Engineer: How does a binder grip a helical surface where tyrosines and other hydrophobic side chains lie among lysines, arginines and glutamates? That is the problem posed by this DUF2508 family protein from Bacillaceae.

The target sequence: MAFGKKNKRKQVDERLLQEIYLLKDEWMRLREIIEKSVEPSVTGLYDLKVAEIKYFYLLREARSRGISAKHR

The starting minibinder, 82 residues long: SSKKSRKELLKELRAALRPLMKEVRKLRKSEDPVAIANMIKDSLLEILKNVDDLIIVSTVLDDMKEFIIKLEDELDDDDDDQ

Predicted starting complex, target first:
């Protein structure tokens, strides 16, 4: 539809899903960096744990909208 | 690690979480969920930046997980007022 109004929600949903994929990838890279580090910083460990919370929030929002990659 | 009461620190951290939780409830239906998730991340990093007890950090993050689960259950009803 070319009217733009109804597509705002669809664009938000697409961005939500894209952000979940990017965040999962970022979380996995952070974990790998910490595992390879000789002396991981406390700040780095907190970044990893907080990224999990952000990821968890976005997954729950995607579920409530019916747009997650959940098993159907 | 030695002089801080774990109970006292948890109380301070939980008090700092309450404004964050209230703001999330307020914005949830009207704001972009990605923007809210970034606000949660930034606020948690600020709240936890000086905490060096990983057990306390985990407890605080579990509180946020429970809040998020509760938000999902209350999706339709809570934002009618605000």
């Amino acid at each position: 539809m070319a009217f733009g109004k109804k597509n705002k929600r669809k664009q938000v949903d697409e961005r939500l899903l894209q952000e979940i994929y990017l965040l999962k990838d970022e979380w996995m890279r952070l974990r790998e960096i910490i595992e390879k580090s000789v002396e991981p910083s406390v700040t780095g460990l907190y970044d990893l744990k907080v990224a999990e919370i952000k990821y968890f929030y976005l997954l729950r929002e995607a579920r409530s909208r019916g747009i997650s990659a959940k098993h159907r | 690690s030695s002089k801080k009461s774990r109970k006292e620190l948890l109380k301070e951290l939980r008090a700092a979480l309450r404004p964050l939780m209230k703001e999330v409830r307020k914005l949830r239906k009207s704001e972009d969920p990605v923007a809210i998730a970034n606000m949660i991340k930034d606020s948690l990093l600020e709240i936890l930046k000086n905490v060096d007890d990983l057990i306390i950090v985990s407890t605080v993050l579990d509180d946020m997980k429970e809040f998020i689960i509760k938000l999902e259950d209350e999706l339709d009803d809570d934002d009618d007022d605000q």

Analyst: It has to cover the nonpolar groups while leaving the charges either water or a partner. Every structure and outcome here is computed, with nothing measured in a lab. Each step is compared with the template, the best design so far, and residues are the binder's unless I assign them to the target.

Engineer: What comes of p.Ile36Val in helix 2, with p.Leu54Lys and p.Ser58Ala in helix 3?

Analyst: Ile36 rests on target Tyr57, Leu54 lies against target Tyr46, and Ser58 grazes target Lys49. Computed binding goes up sharply, and this becomes the template. Val36 keeps its partner and Ala58 settles against target Lys49. Lys54 lies along target Ser41, Val42 and Leu45 and hydrogen-bonds to the backbone of target Pro40. Lysine's long stem and polar tip plausibly suit that edge, though the three substitutions share the credit.

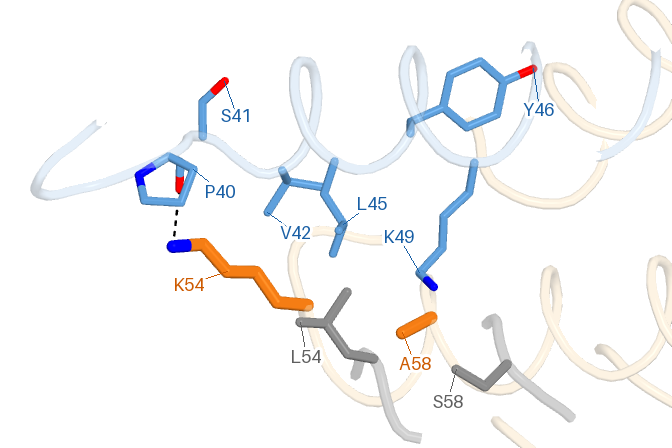
Substitutions p.Leu54Lys and p.Ser58Ala, old side chains gray and new ones orange, with target Pro40, Val42, Leu45 and Lys49 in blue. The close-ups each come from a single predicted structure, whose polar contacts are dashed; only those that persist from model to model count as bonds in the text.

Engineer: What about p.Lys41Arg, p.Ile69Lys and p.Asp79Asn?

Analyst: Lys41 meets target Tyr46, Val50 and Lys54, Ile69 brushes target Arg60, and Asp79 has no lasting partner. Predicted affinity is about the same, so the template stays. Arg41 keeps the backbone hydrogen bond to target Tyr46 but puts its positive charge near target Lys54. The other two remain peripheral, which may be why little changes.

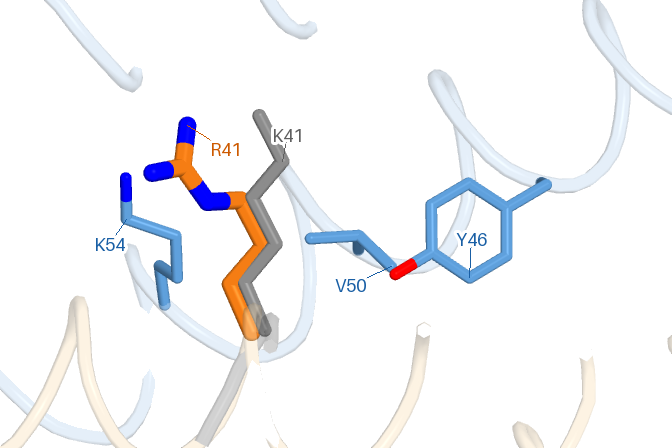
Substitution p.Lys41Arg with target Tyr46, Val50 and Lys54.

Engineer: And p.Ser30Val, p.Val34Tyr and p.Leu44Ile?

Analyst: Loop residue Ser30 has a backbone hydrogen bond with target Arg65, Val34 sits against target Glu19, and Leu44 skims target Tyr46 and Ile53. The step is expected to reduce affinity. Val30 loses its contact, Tyr34 lies against target Arg15 instead, and Val24 and Lys29 disengage. Added bulk may displace the loop region.

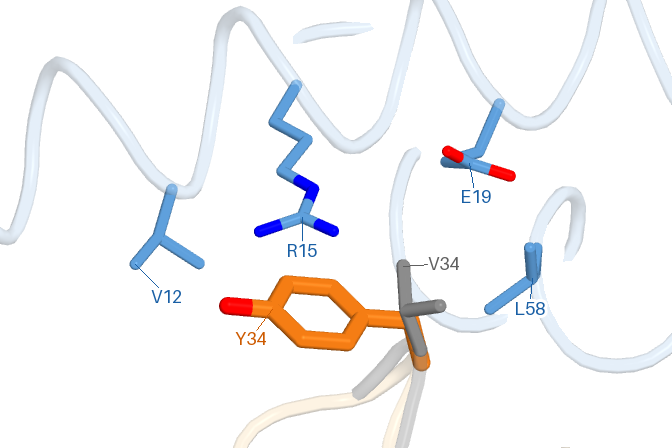
Substitution p.Val34Tyr with target Val12, Arg15, Glu19 and Leu58.

Engineer: How do p.Val36Ser, p.Ala37Val, p.Lys41Ala and p.Ile69Val fare?

Analyst: Val36 touches target Tyr57, and Ala37 nestles among target Lys54, Tyr57 and Leu58. Lys41 spans target Val50 and Lys54, while Ile69 is marginal. Computed binding holds level, and the template is kept. Val37 fits the same niche, Ser36 and Ala41 make only faint contact, and Glu72 loses its salt bridge to target Arg60. These positions seem to allow modest changes in size, unless gains and losses cancel.

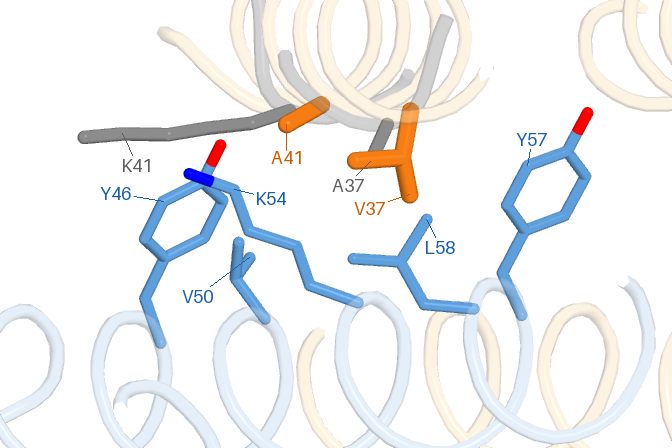
Substitutions p.Ala37Val and p.Lys41Ala with target Val50, Lys54, Tyr57 and Leu58.

Engineer: What follows from p.Arg28Lys, p.Val34Lys and p.Asp52Phe?

Analyst: Val34 contacts target Glu19, while Arg28 and Asp52 just reach target Glu61 and Val42, respectively. The set is predicted to destabilize the complex greatly. The binder docks differently, with neither Lys34 nor Phe52 engaged. Repulsion between Lys34 and target Arg15 is one possibility, but the contacts single out no cause.

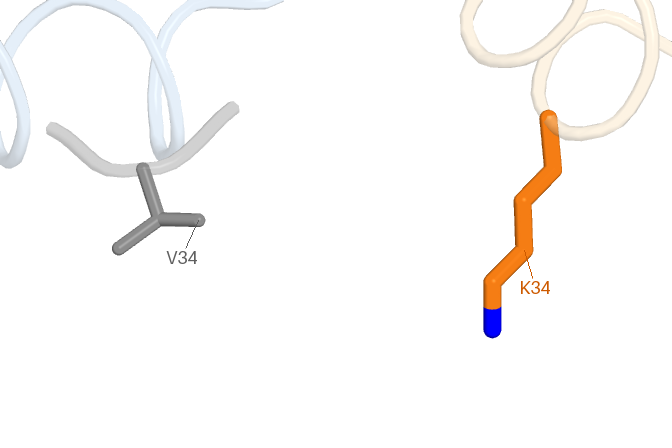
Substitution p.Val34Lys, with the old binder laid onto the variant's pose.

Engineer: Take p.Ala37Ser, p.Lys54Ala, p.Ile56Ala and p.Lys65Arg.

Analyst: Ala37 occupies its niche by target Leu58, Lys54 bonds to target Pro40, and Ile56 has no steady partner. Lys65 pairs with target Glu52 and leans on target Phe56. Computed binding goes down. Ser37 and Arg65 keep their predecessors' partners, but Ala54 only grazes target Val42 and Tyr46. Losing lysine's reach and hydrogen bond is the likeliest reason, though it is not isolated.

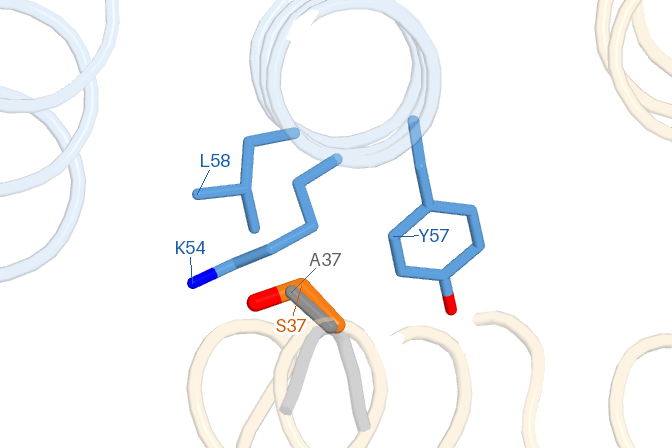
Substitution p.Ala37Ser with target Lys54, Tyr57 and Leu58.

Engineer: What happens with p.Glu31Arg, p.Pro33Asp, p.Val36Met and p.Leu61Glu?

Analyst: Glu31 pairs with target Lys8, and Val36 touches target Tyr57. Pro33 fits against target Val12, Leu16, Glu61 and Arg65, and Leu61 against target Tyr46, Lys49, Val50 and Ile53. A large loss of affinity is expected. The binder shifts, leaving the first three positions unengaged and its new Glu61 against target Tyr57. Burying carboxylates where proline and leucine sat probably costs too much hydration.

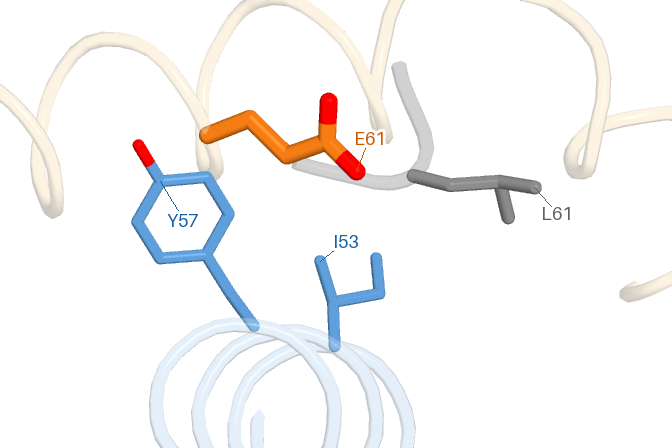
Substitution p.Leu61Glu with target Ile53 and Tyr57, the old binder laid onto the variant's pose.

Engineer: And p.Lys29Leu, p.Glu31Leu and p.Asp79Pro, all in loops?

Analyst: Lys29 has a backbone hydrogen bond with target Glu61 and touches target Ser64. Glu31 pairs with target Lys8, and Asp79 is free. Computed binding hardly moves, so nothing is carried forward. Leu29 keeps both contacts, as suits a backbone interaction. Leu31 gives up the salt bridge, which seems dispensable.

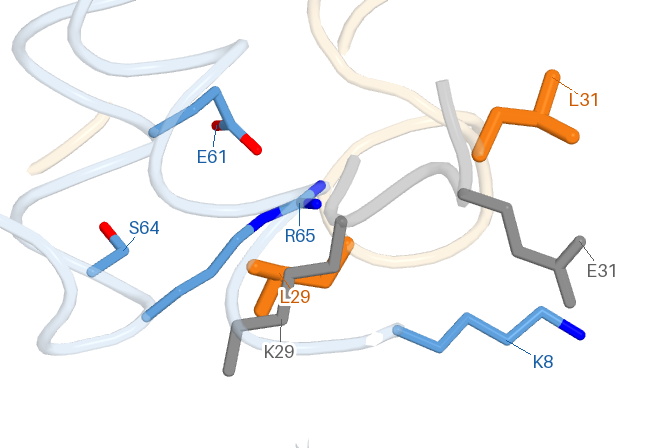
Substitutions p.Lys29Leu and p.Glu31Leu with target Lys8, Glu61, Ser64 and Arg65.

Engineer: What of p.Ala37Ser, p.Lys41Ser, p.Leu45Ala and p.Lys65Arg?

Analyst: Ala37 and Lys41 both adjoin target Lys54, Leu45 lies on target Tyr46, and Lys65 meets target Glu52 and Phe56. The combination is predicted to stabilize the complex, and all four enter the template. Both serines touch target Lys54, Ala45 retains a backbone hydrogen bond to target Tyr46, and Arg65 keeps both partners despite nearing target Lys49. Small, neutral residues may suit the surroundings of target Lys54, but the contacts do not clearly explain the gain. Ser37 and Arg65 also appeared with p.Lys54Ala and p.Ile56Ala, so suspicion for that loss falls more on those two.

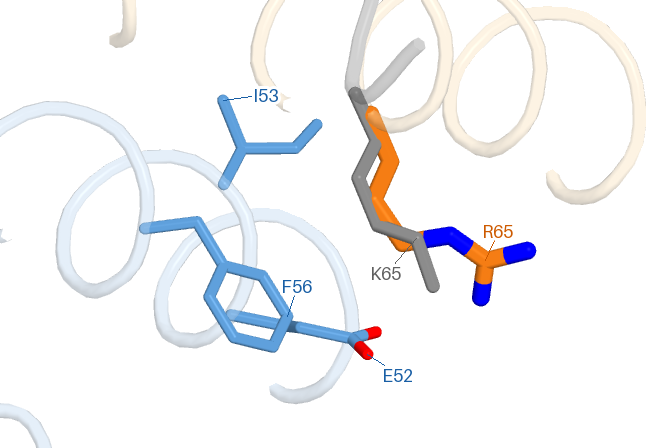
Substitution p.Lys65Arg with target Glu52, Ile53 and Phe56.

Engineer: How about p.Leu48Phe, p.Glu72Asp and p.Glu74Asp?

Analyst: Leu48 covers target Tyr46, Glu72 forms salt bridges with target Arg60 and Arg63, and Glu74 has no partner. Expected affinity is essentially unchanged, and the template stands. Phe48 still covers the tyrosine, while the shorter Asp72 loses both bridges. New contacts, including a hydrogen bond from Ser41 to target Lys54, may compensate.

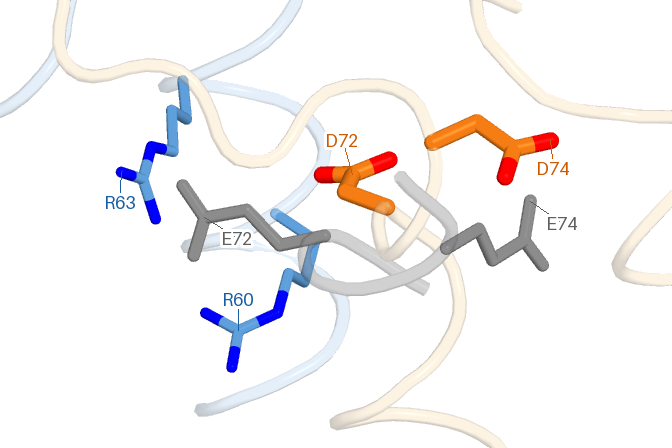
Substitutions p.Glu72Asp and p.Glu74Asp with target Arg60 and Arg63.

Engineer: What do p.Ser30Ala, p.Asn38His, p.Leu48Val and p.Ile68Val do?

Analyst: Ser30 and Asn38 hydrogen-bond with target Arg65 and Lys54, respectively. Leu48 rests on target Tyr46, and Ile68 on target Phe56 and Tyr57. They are expected to reduce affinity. Each replacement keeps those partners, while elsewhere Arg28 loses a salt bridge and Asp76 gains one. The smaller valines may cover the rings less well, but the contacts leave the cause open.

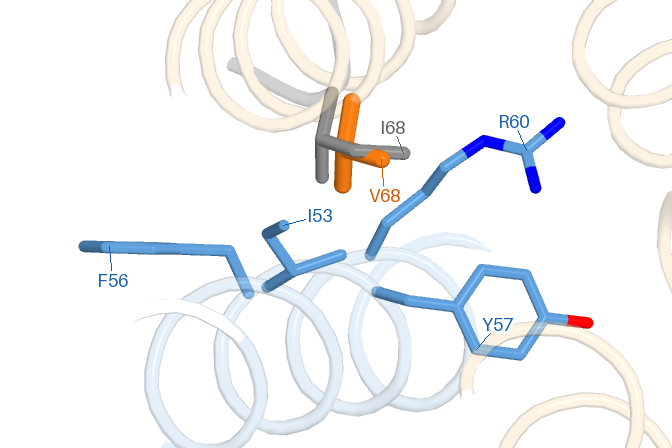
Substitution p.Ile68Val with target Ile53, Phe56, Tyr57 and Arg60.

Engineer: Consider p.Pro33Asp, p.Ser37Tyr, p.Ser41Glu and p.Glu72Tyr.

Analyst: Pro33 sits against target Leu16, both serines adjoin target Lys54, and Glu72 pairs with target Arg60 and Arg63. Computed binding goes down steeply. No reliable arrangement emerges, so new contacts cannot be read. Asp33 again brings charge to a partly nonpolar spot, and Tyr37 may overfill its niche.

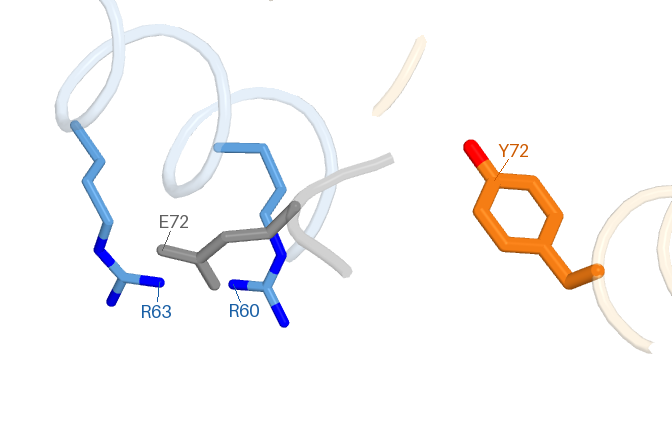
Substitution p.Glu72Tyr with target Arg60 and Arg63, the variant laid onto the template's pose.

Engineer: And p.Val36Lys, p.Leu44Ser and p.Glu72Asn?

Analyst: Val36 lies on target Tyr57, Leu44 skims target Tyr46 and Ile53, and Glu72 holds the two target arginines. Strong destabilization is predicted, and the binder's placement becomes uncertain. Since Asp72 was tolerated without the bridges, their loss alone seems insufficient. Making two hydrophobic positions polar may disturb the interface or the binder's own fold.

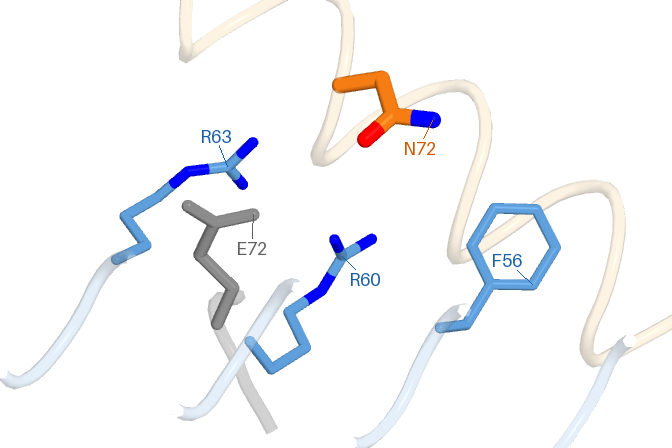
Substitution p.Glu72Asn with target Phe56, Arg60 and Arg63, overlaid on the template's pose.

Engineer: Where do p.Glu31Asp, p.Ser41Asp and p.Met64Trp lead?

Analyst: Glu31 brushes target Val12, Ser41 touches target Lys54, and Met64 lies against target Ile53. Computed binding stays about level, leaving the template in place. Asp41 gains a salt bridge to target Lys54, and Trp64 keeps the isoleucine contact. The new ion pair may only repay the cost of shedding water.

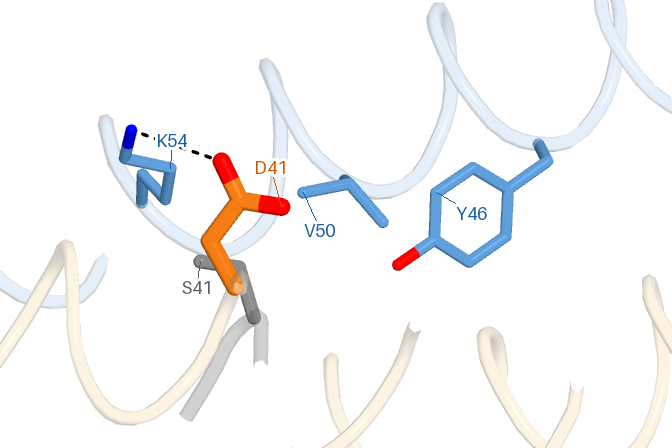
Substitution p.Ser41Asp with target Tyr46, Val50 and Lys54.

Engineer: What if p.Glu31Asp comes with p.Leu44Met and p.Leu48Tyr?

Analyst: Glu31 grazes target Val12, Leu44 grazes target Tyr46 and Ile53, and Leu48 covers that tyrosine. This is expected to reduce affinity greatly. The replacements keep those partners, yet Lys29, Ser37 and Lys54 each lose a contact. Asp31 and Phe48 were tolerated before, so Met44 or the hydroxyl of Tyr48 is suspect, though the contacts do not explain so large a drop.

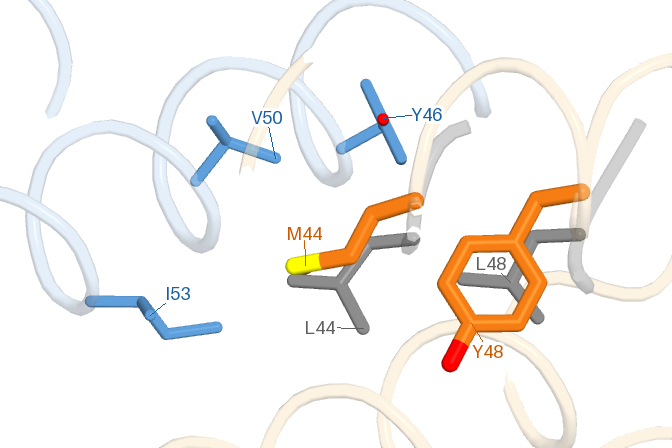
Substitutions p.Leu44Met and p.Leu48Tyr with target Tyr46, Val50 and Ile53.

Engineer: How does the design respond to p.Ser37Phe, p.Leu48Ala, p.Val51Trp and p.Ile69Arg?

Analyst: Ser37 sits against target Lys54 and Leu58, and Leu48 against target Tyr46. Val51 and Ile69 just reach target Val42 and Arg60, respectively. Computed binding falls a long way, with no dependable docking. A ring at position 37 again suggests crowding, and Ala48 would offer the tyrosine less cover.

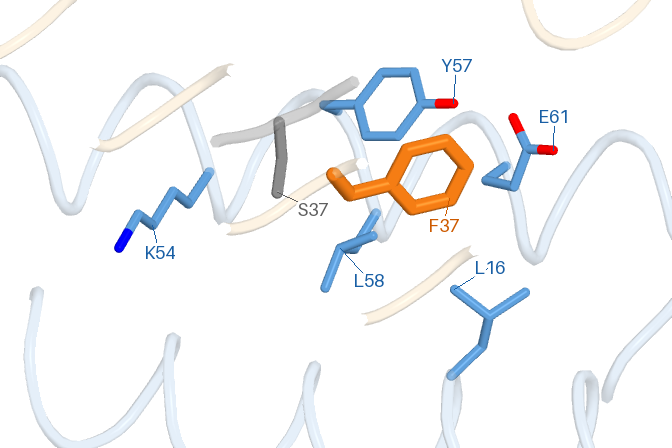
Substitution p.Ser37Phe with target Lys54, Tyr57 and Leu58, overlaid on the template's pose.

Engineer: What about p.Lys29Ser, p.Ile40Glu, p.Ile68Met and p.Glu72Gln?

Analyst: Lys29 bonds with target Glu61, Ile40 and Ile68 share target Tyr57, and Glu72 pairs with target Arg60 and Arg63. The step is predicted to destabilize the complex severely, and no trustworthy placement remains. Charged Glu40 against an aromatic ring is a plausible cause, although the others may contribute.

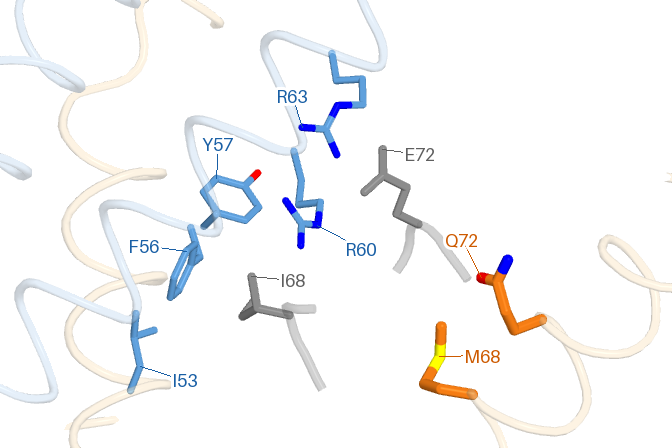
Substitutions p.Ile68Met and p.Glu72Gln with target Phe56, Tyr57, Arg60 and Arg63, overlaid on the template's pose.

Engineer: Which design comes out best overall?

Analyst: The one carrying p.Ile36Val, p.Ala37Ser, p.Lys41Ser, p.Leu45Ala, p.Leu54Lys, p.Ser58Ala and p.Lys65Arg. Its computed binding is far above the start's, and its interface is predicted with confidence.

Its sequence: SSKKSRKELLKELRAALRPLMKEVRKLRKSEDPVAVSNMISDSLAEILKNVDDKIIVATVLDDMREFIIKLEDELDDDDDDQ

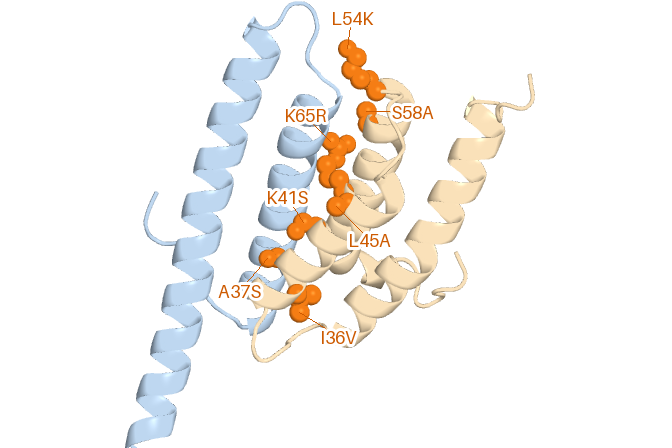
The whole final complex, target pale blue and binder pale orange, with side chains that differ from the start as orange spheres.

Engineer: So what does this target want from a binder?

Analyst: The predictions favor a nonpolar center: Val36, Ile40 and Ile68 around target Tyr57, Leu61 across target Tyr46, Val50 and Ile53, leucine or phenylalanine at 48, and Pro33 by target Leu16. They favor a small residue at 37, with alanine serving at 45 and 58, while 41 accepts varied side chains. Around the rim they favor long polar ones: Lys54 reaching the backbone of target Pro40, arginine or lysine at 65 for target Glu52, and an acid at 72 near target Arg60 and Arg63.

They disfavor aromatic rings at 37, charges at 33, 34, 36, 40 and 61, shortening Leu48 or Lys54, and replacing Leu44. Because the substitutions come in groups, each of these preferences remains an inference.